Interviewer: The target is an MTH865 family protein from Euryarchaeota: MGNIEEELREQFFEAFSPATYPISNQMDLVPTLPNGMSTRFESGDFSMTVIELSMRLSDKQDFPYETVEDLIEDLIDGMKEKGII

The starting design is a 65-residue minibinder: SSEAIKRRILKYLKAFAKKYGEDVENVEKFFQKWERGYAKKYGEAALEEFFAEFAELLLEALQNQ

In silico complex, binder last:
């Protein structure tokens, strides 16, 4: 069975790792995203743009992030807390 | 116009908050942060394209299940 968390972690790494760390806000990520604000993350039936994800998780992120790994952990934790995954 | 598109965005943000149980003030603050950051990085002249794209993404999110 595919693991939605594992698939999303991989996509987040590909999308967010090119940014320059530490990042102080979400706008530090946008220039390096594959489709800018329209960048989409998908796993099976799950599909969500970075904008929708960021909006739903806006109260769960704690900038700055020193590494892409720290960002991804908070994203995954926030998604679980909100029942998104 | 930018003002008209922003009013539409604000209506979409309220609908988004209602759909997902988010605090309206939080999603409005999110939009304001993106607006300021986008203007700082790309200039005030770029905001019209930002508003148009943001509005389309919000509408798409509202139509998804």
């Amino acid at each position: 069975m595919g693991n939605i968390e594992e698939e999303l972690r991989e996509q987040f790494f590909e999308a967010f790792s090119p940014a320059t760390y530490p990042i102080s806000n979400q706008m530090d990520l946008v220039p390096t995203l594959p489709n800018g604000m329209s960048t989409r993350f998908e796993s099976g039936d799950f599909s969500m743009t970075v904008i929708e994800l960021s909006m739903r998780l806006s109260d769960k992120q704690d900038f700055p992030y020193e590494t892409v790994e720290d960002l991804i952990e908070d994203l995954i934790d926030g998604m679980k807390e909100k029942g998104i995954i | 116009s930018s003002e008209a598109i922003k009013r539409r965005i604000l209506k979409y943000l309220k609908a988004f908050a209602k759909k997902y149980g988010e605090d309206v003030e939080n999603v409005e603050k999110f939009f304001q942060k993106w607006e300021r950051g986008y203007a700082k990085k790309y200039g005030e002249a770029a905001l019209e394209e930002f508003f148009a794209e943001f509005a389309e993404l919000l509408l798409e999110a509202l139509q998804n299940q």

Where do they meet?

Designer: The binder's three helices cover a largely helical site. The target offers nonpolar Met27, Val30, Pro31, Met37, Ile51 and Met55, alongside charged Arg40, Glu52, Arg56, Asp59 and Lys82. All structures and changes in binding here are computed, not measured. Each trial mutates the best binder so far, called the reference.

Interviewer: The first trial combines phenylalanine 30 to leucine with lysine 40 to glutamate, both in helix 2. Phe30 rests on target Ser54, Met55 and Ser58, while Lys40 has no steady partner. Is predicted binding diminished?

Designer: Yes, diminished. The binder shifts, and Leu30 keeps only target Ser58. Leucine may cover this patch less well than a ring, though the charge reversal could also contribute.

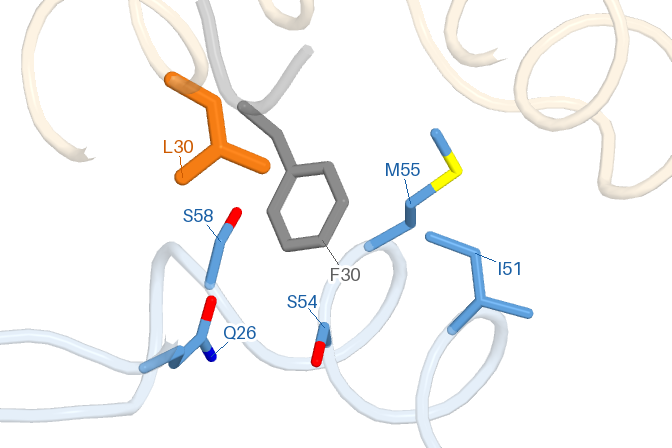
Phenylalanine 30 to leucine, with the old side chain gray, the new one orange, and target residues including Ser54, Met55 and Ser58 blue. Only one of the repeated predictions is pictured each time, with dashes for its possible hydrogen bonds; some don't hold up in repeat predictions, and the text doesn't count them.

Interviewer: Binder Asn26, in helix 2, makes no steady contact. Should asparagine 26 to proline bind worse than the reference?

Designer: Yes, far worse in the prediction, with no reliable placement of the binder. Proline restricts the backbone, which may be costly in this particular sequence, but there are no contacts to judge by.

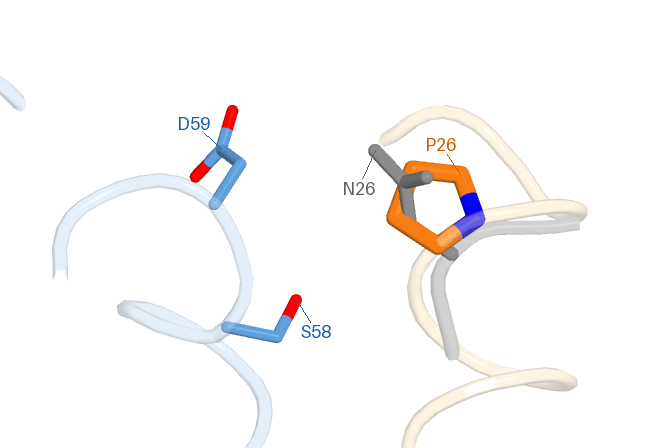
Asparagine 26 to proline, with target Ser58 and Asp59.

Interviewer: In helix 3, Phe50 lies against target Met37. Does phenylalanine 50 to leucine improve predicted affinity?

Designer: No, it drops. Leu50 still reaches Met37, but binder Trp34 loses target Gln26 and binder Leu57 loses target Ile51. The larger ring may support the packing around it.

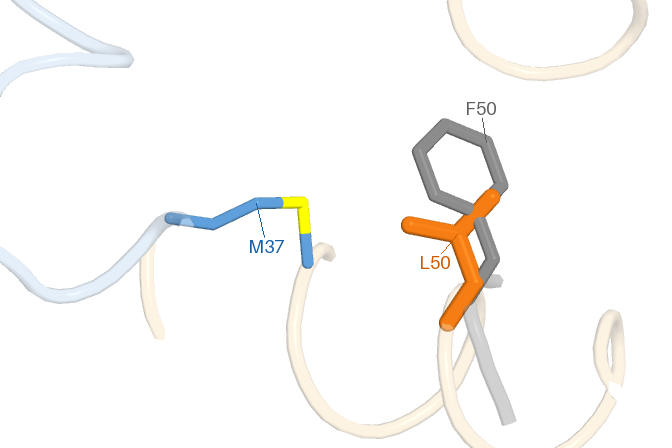
Phenylalanine 50 to leucine, with target Met37.

Interviewer: The binder's loop residue Glu22 forms a salt bridge with target Lys82 but sits near the like charge of Asp59. What's the verdict on glutamate 22 to serine?

Designer: Unfavorable: much weaker predicted binding, and no dependable bound structure. The bridge probably outweighs the repulsion.

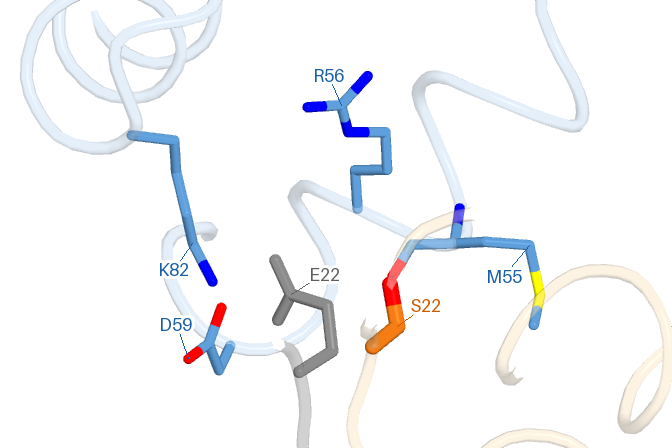
Glutamate 22 to serine, with target Arg56, Asp59 and Lys82.

Interviewer: Gly37, in helix 2, only grazes target Met27. Is glycine 37 to leucine beneficial, detrimental or neutral?

Designer: Beneficial in the prediction, so it enters the reference. Leu37 packs against target Asn25 and Met27, which plausibly more than repays a lost hydrogen bond between binder Trp34 and target Gln26.

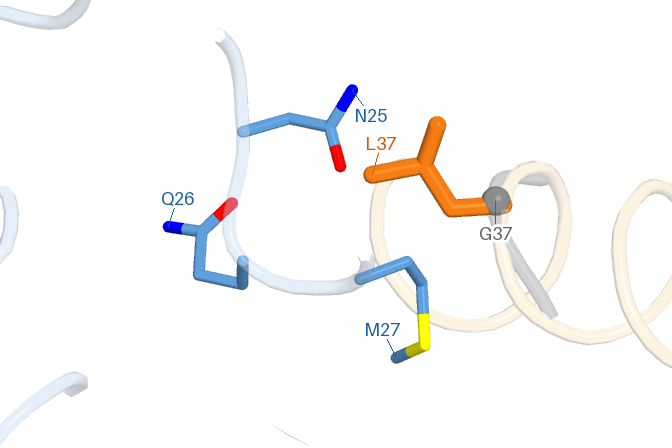
Glycine 37 to leucine, with target Asn25, Gln26 and Met27.

Interviewer: Further along that helix, Lys41 brushes target Pro31. Does lysine 41 to arginine diminish binding?

Designer: No, predicted binding is about the same, and the reference keeps lysine. Arg41 lies more fully against Pro31 with the same positive charge, to no evident advantage.

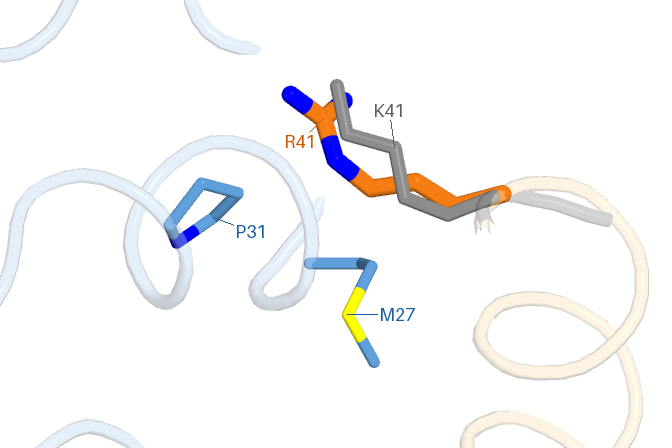
Lysine 41 to arginine, with target Met27 and Pro31.

Interviewer: Trp34, in helix 2, touches target Gln26, Met27, Val30, Met37 and Ile51. Should tryptophan 34 to leucine bind worse than the reference?

Designer: No, it is predicted to bind better, and it is kept. Leu34 retains only target Met27, but binder Phe30 gains target Gln26 and binder Phe54 gains target Met55. Removing the bulky ring may let its neighbors settle against the target.

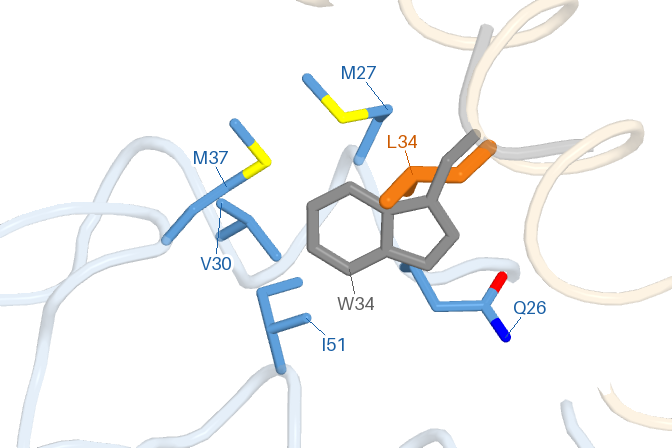
Tryptophan 34 to leucine, with target Gln26, Met27, Val30, Met37 and Ile51.

Interviewer: A turn later, binder Tyr38 rests on target Met27. Does tyrosine 38 to proline improve affinity?

Designer: No, computed affinity drops sharply. Pro38 hardly reaches target Asn25, and the binder shifts. New polar contacts form, but binder Phe30 loses target Gln26 and Met55. Proline lacks the backbone hydrogen a helix needs, so it probably distorts helix 2 as well as removing the ring.

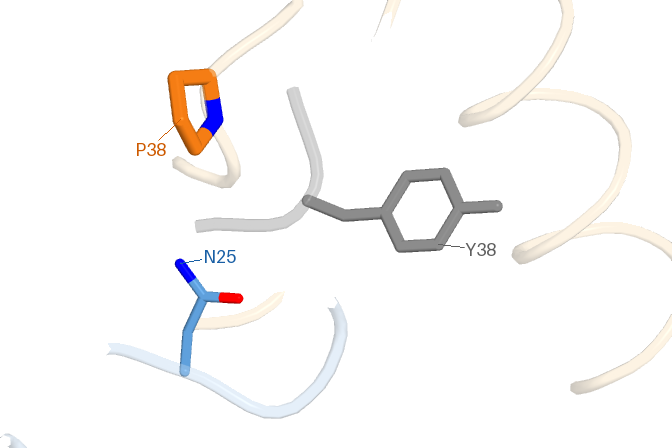
Tyrosine 38 to proline near target Asn25, with the old binder laid onto the new pose.

Interviewer: Asn64, in the binder's tail, has no steady partner. What's the verdict on asparagine 64 to lysine?

Designer: Favorable: stronger predicted binding, and a new reference. Lys64 lies against target Glu52, forms a salt bridge with it, and hydrogen-bonds to the backbone of target Ser47. Its length and positive charge seem to suit this spot, although binder Tyr20 gives up its hydrogen bond to Glu52.

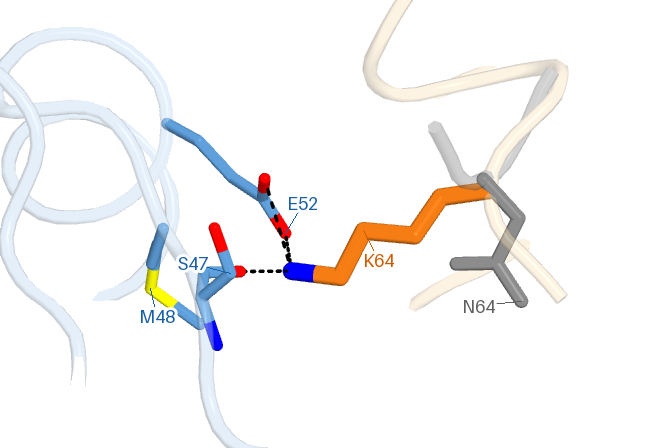
Asparagine 64 to lysine, with target Ser47, Met48 and Glu52.

Interviewer: The next trial pairs phenylalanine 30 to serine with glutamate 53 to lysine. Phe30 now touches target Gln26, Ser54 and Met55. Glu53, in helix 3, touches target Met37 and hydrogen-bonds to Ser38. Beneficial, detrimental or neutral?

Designer: Detrimental to predicted binding. Ser30 keeps target Met55 and hydrogen-bonds to Ser58, while Lys53 keeps target Met37 but loses the bond to Ser38. The missing ring, the missing bond or both could be responsible.

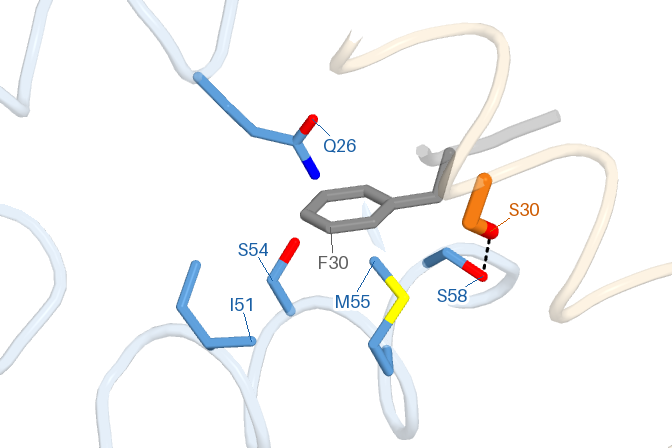
Phenylalanine 30 to serine, with target Gln26, Ser54, Met55 and Ser58.

Interviewer: Now take glutamate 22 to tyrosine with asparagine 26 to tyrosine. Glu22 bridges to target Lys82 and leans on Arg56, while Asn26 skims target Ser58 and Asp59. Is binding diminished?

Designer: Yes, greatly, in the prediction. Tyr22 hydrogen-bonds to the target backbone at Arg56, and Tyr26 does so at Met55, Ser58 and Asp59. But the salt bridge is gone, and binder Phe54 loses target Met55. The new bonds apparently cannot compensate, though neither mutation can be singled out here.

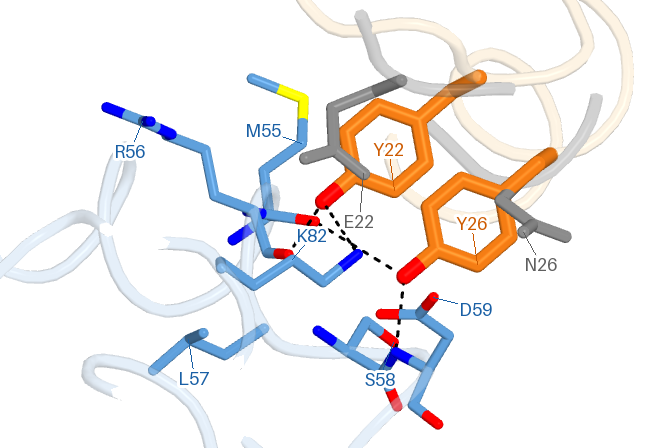
Asparagine 26 to tyrosine and glutamate 22 to tyrosine, with target Met55, Arg56, Ser58, Asp59 and Lys82.

Interviewer: Binder Lys41 currently rests on target Pro31, and Lys64 holds target Ser47 and Glu52. Should lysine 41 to alanine with lysine 64 to valine bind worse than the reference?

Designer: Yes, it is expected to bind far worse. Ala41 just grazes target Met27, and Val64 has no lasting contact. Both seem too short to replace lysine, and valine cannot form a salt bridge. Their shares of the loss are unknown.

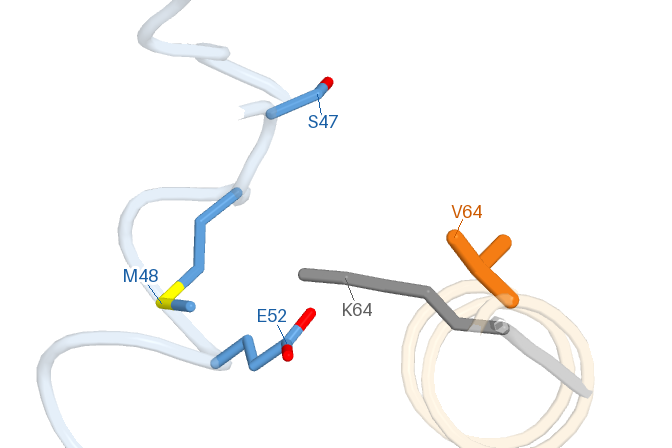
Lysine 64 to valine, with target Ser47, Met48 and Glu52.

Interviewer: Binder Asn26 lightly touches target Ser58 and Asp59, and Leu37 lies on target Asn25 and Met27. Does asparagine 26 to proline with leucine 37 to glycine improve affinity?

Designer: Yes, predicted affinity improves, and both mutations are carried forward. Pro26 packs against target Ser58 and Asp59. Gly37 scarcely meets target Met27, but binder Lys41 now reaches it. The same proline fares badly in the starting design, which also has Gly37, so Leu34, Lys64 or both probably help accommodate it. This trial does not separate the effects of its two mutations.

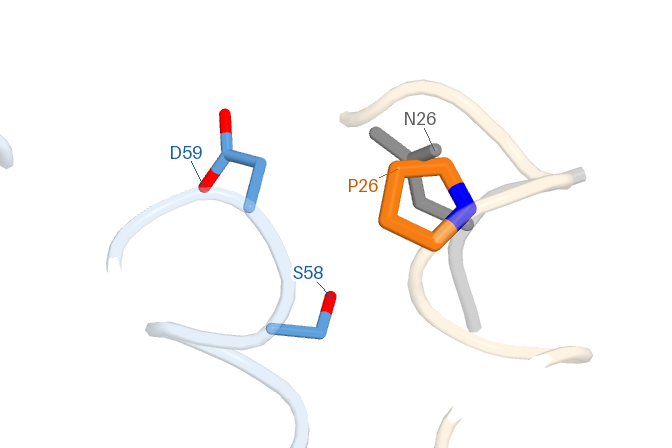
Asparagine 26 to proline, with target Ser58 and Asp59.

Interviewer: Ala46, in helix 3, has no steady target contact. What's the verdict on alanine 46 to asparagine?

Designer: Indifferent: no real change in predicted binding, so alanine stays. Asn46 finds no partner either, which likely explains the tolerance, though binder Lys41 slips off target Met27.

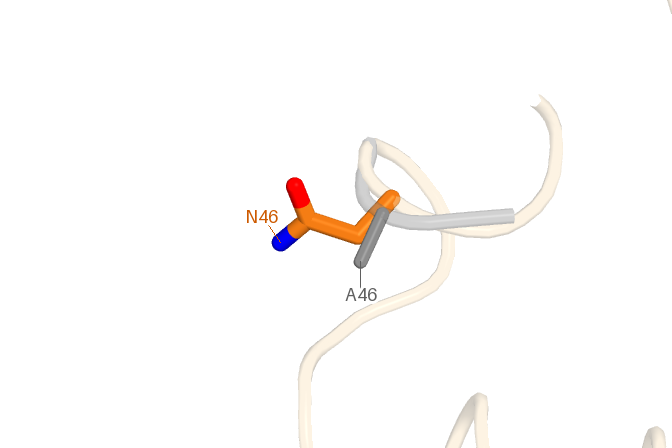
Alanine 46 to asparagine, with no target residue close enough to be drawn.

Interviewer: Leu57, in helix 3, sits against target Met37, Ser38 and Ile51, and Lys64 still holds target Ser47 and Glu52. Is leucine 57 to proline with lysine 64 to tyrosine beneficial, detrimental or neutral?

Designer: Strongly detrimental in the prediction, which yields no trustworthy pose. Proline may disrupt the helix, and tyrosine lacks the charge for the salt bridge, but both explanations rest on chemistry alone.

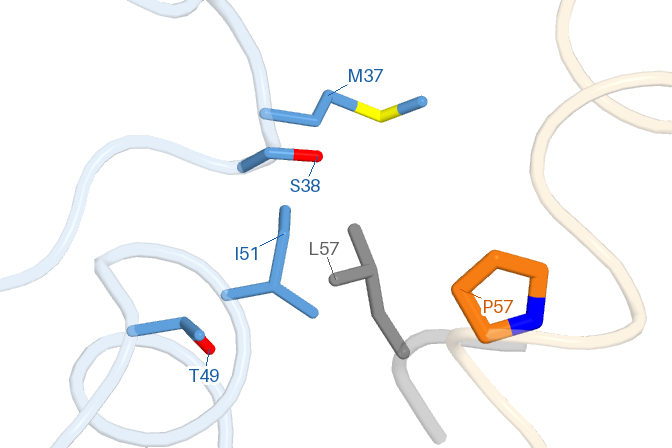
Leucine 57 to proline, with the variant laid onto the earlier design's pose beside target Met37, Ser38, Thr49 and Ile51.

Interviewer: What about glutamate 22 to tyrosine alone? Glu22 touches and bridges to target Lys82, still near Asp59. Is binding diminished?

Designer: Yes, modelled binding is diminished. Tyr22 packs against target Arg56 and Lys82 and hydrogen-bonds to the Arg56 backbone. These contacts apparently do not replace the charge pairing.

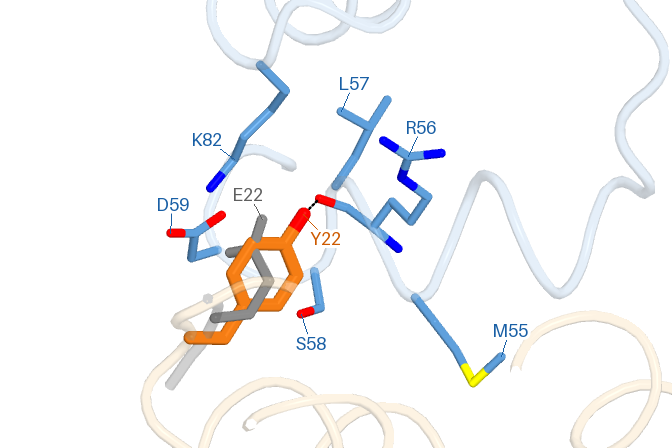
Glutamate 22 to tyrosine, with target Arg56, Asp59 and Lys82.

Interviewer: Leucine 57 to aspartate changes the residue lying on target Met37, Ser38 and Ile51. Should it bind worse than the reference?

Designer: Yes, far worse by prediction. Asp57 only brushes Met37 and Ser38, and the binder shifts, gaining polar contacts with target Glu52 but losing the bridge to target Lys82. A short, charged side chain probably suits this greasy patch poorly.

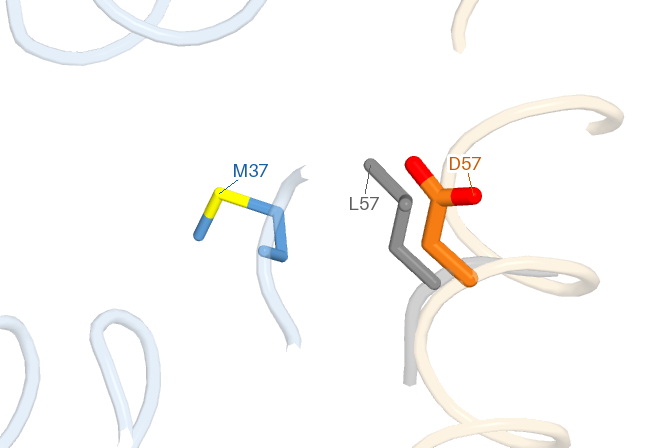
Leucine 57 to aspartate near target Met37, with the old binder laid onto the new pose.

Interviewer: Leu13, in helix 1, makes only glancing contact with target Met55. Does leucine 13 to lysine improve affinity?

Designer: No, predicted affinity falls steeply. Lys13 has no steady partner, binder Pro26 loses target Ser58 and Asp59, and binder Lys41 loses target Met27. Leucine may help hold the binder's helices together, so a charge here could disturb the interface indirectly.

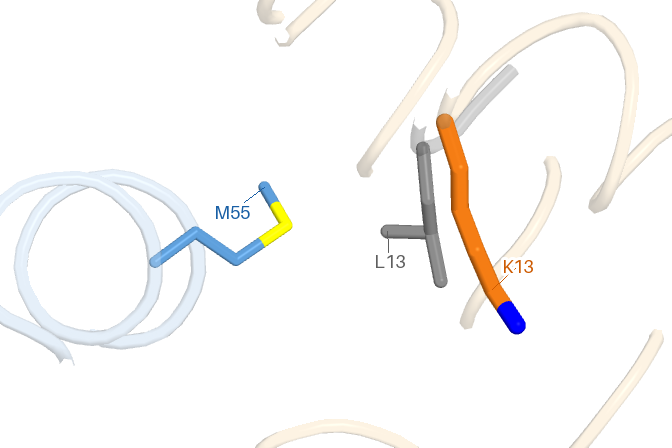
Leucine 13 to lysine, with target Met55.

Interviewer: With binder Glu22 still paired to target Lys82, what's the verdict on glutamate 22 to glycine?

Designer: Unfavorable: weaker predicted binding. Gly22 makes no steady contact, and binder Lys41 and Lys64 lose their packing against target Met27 and Glu52, respectively. As with serine and tyrosine, losing the negative charge is the likely cause.

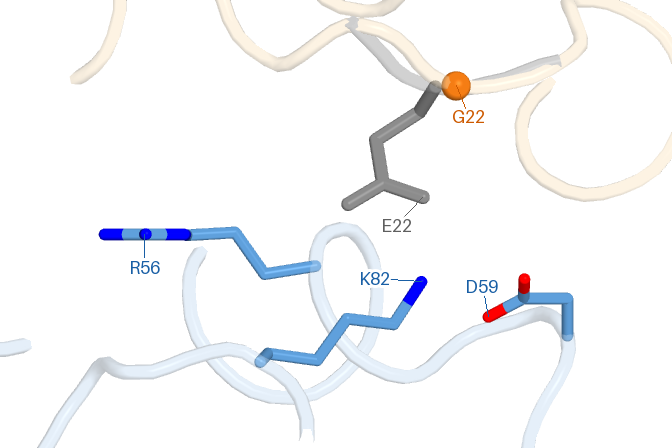
Glutamate 22 to glycine, with target Arg56, Asp59 and Lys82.

Interviewer: Which design comes out best?

Designer: The one carrying asparagine 26 to proline, tryptophan 34 to leucine and asparagine 64 to lysine, with position 37 back at glycine. It is predicted to bind far better than the start, with a confidently modelled interface. Its sequence is: SSEAIKRRILKYLKAFAKKYGEDVEPVEKFFQKLERGYAKKYGEAALEEFFAEFAELLLEALQKQ

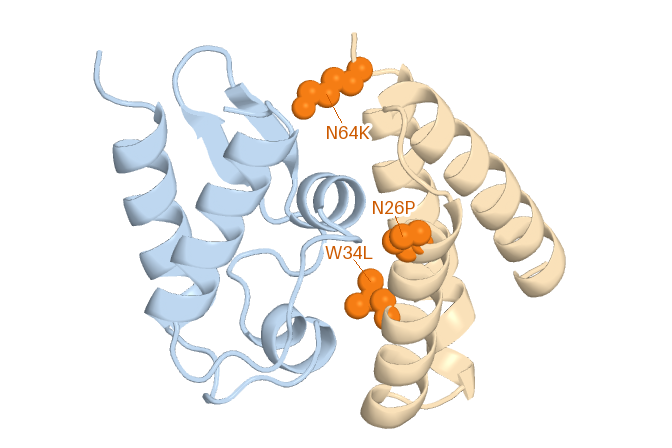
The whole final complex, with the target pale blue, the binder pale orange, and side chains that differ from the start as orange spheres.

Interviewer: What does this target want from a binder?

Designer: The predictions favor a nonpolar center over the target's methionines. Binder Phe16, Phe30 and Leu58 cover target Met55, binder Phe50, Phe54 and Leu57 share target Met37 and Ile51, and binder Leu34 and Tyr38 cover target Met27. Size needs judging at each position, since leucine beats tryptophan at 34 but trails phenylalanine at 50. The case for Phe30 comes only from paired mutations, and Phe16, Phe54 and Leu58 are untested.

Around that center, they favor complementary charges: binder Glu22 for target Lys82, and binder Lys64 for target Glu52. Proline fits binder position 26, against target Ser58 and Asp59, but is favored only in the design that already has Leu34 and Lys64.

They argue against replacing binder Leu13 or Leu57 with a charged residue, trading a salt bridge for neutral contacts, and putting proline at helical position 38 or, less certainly, 57.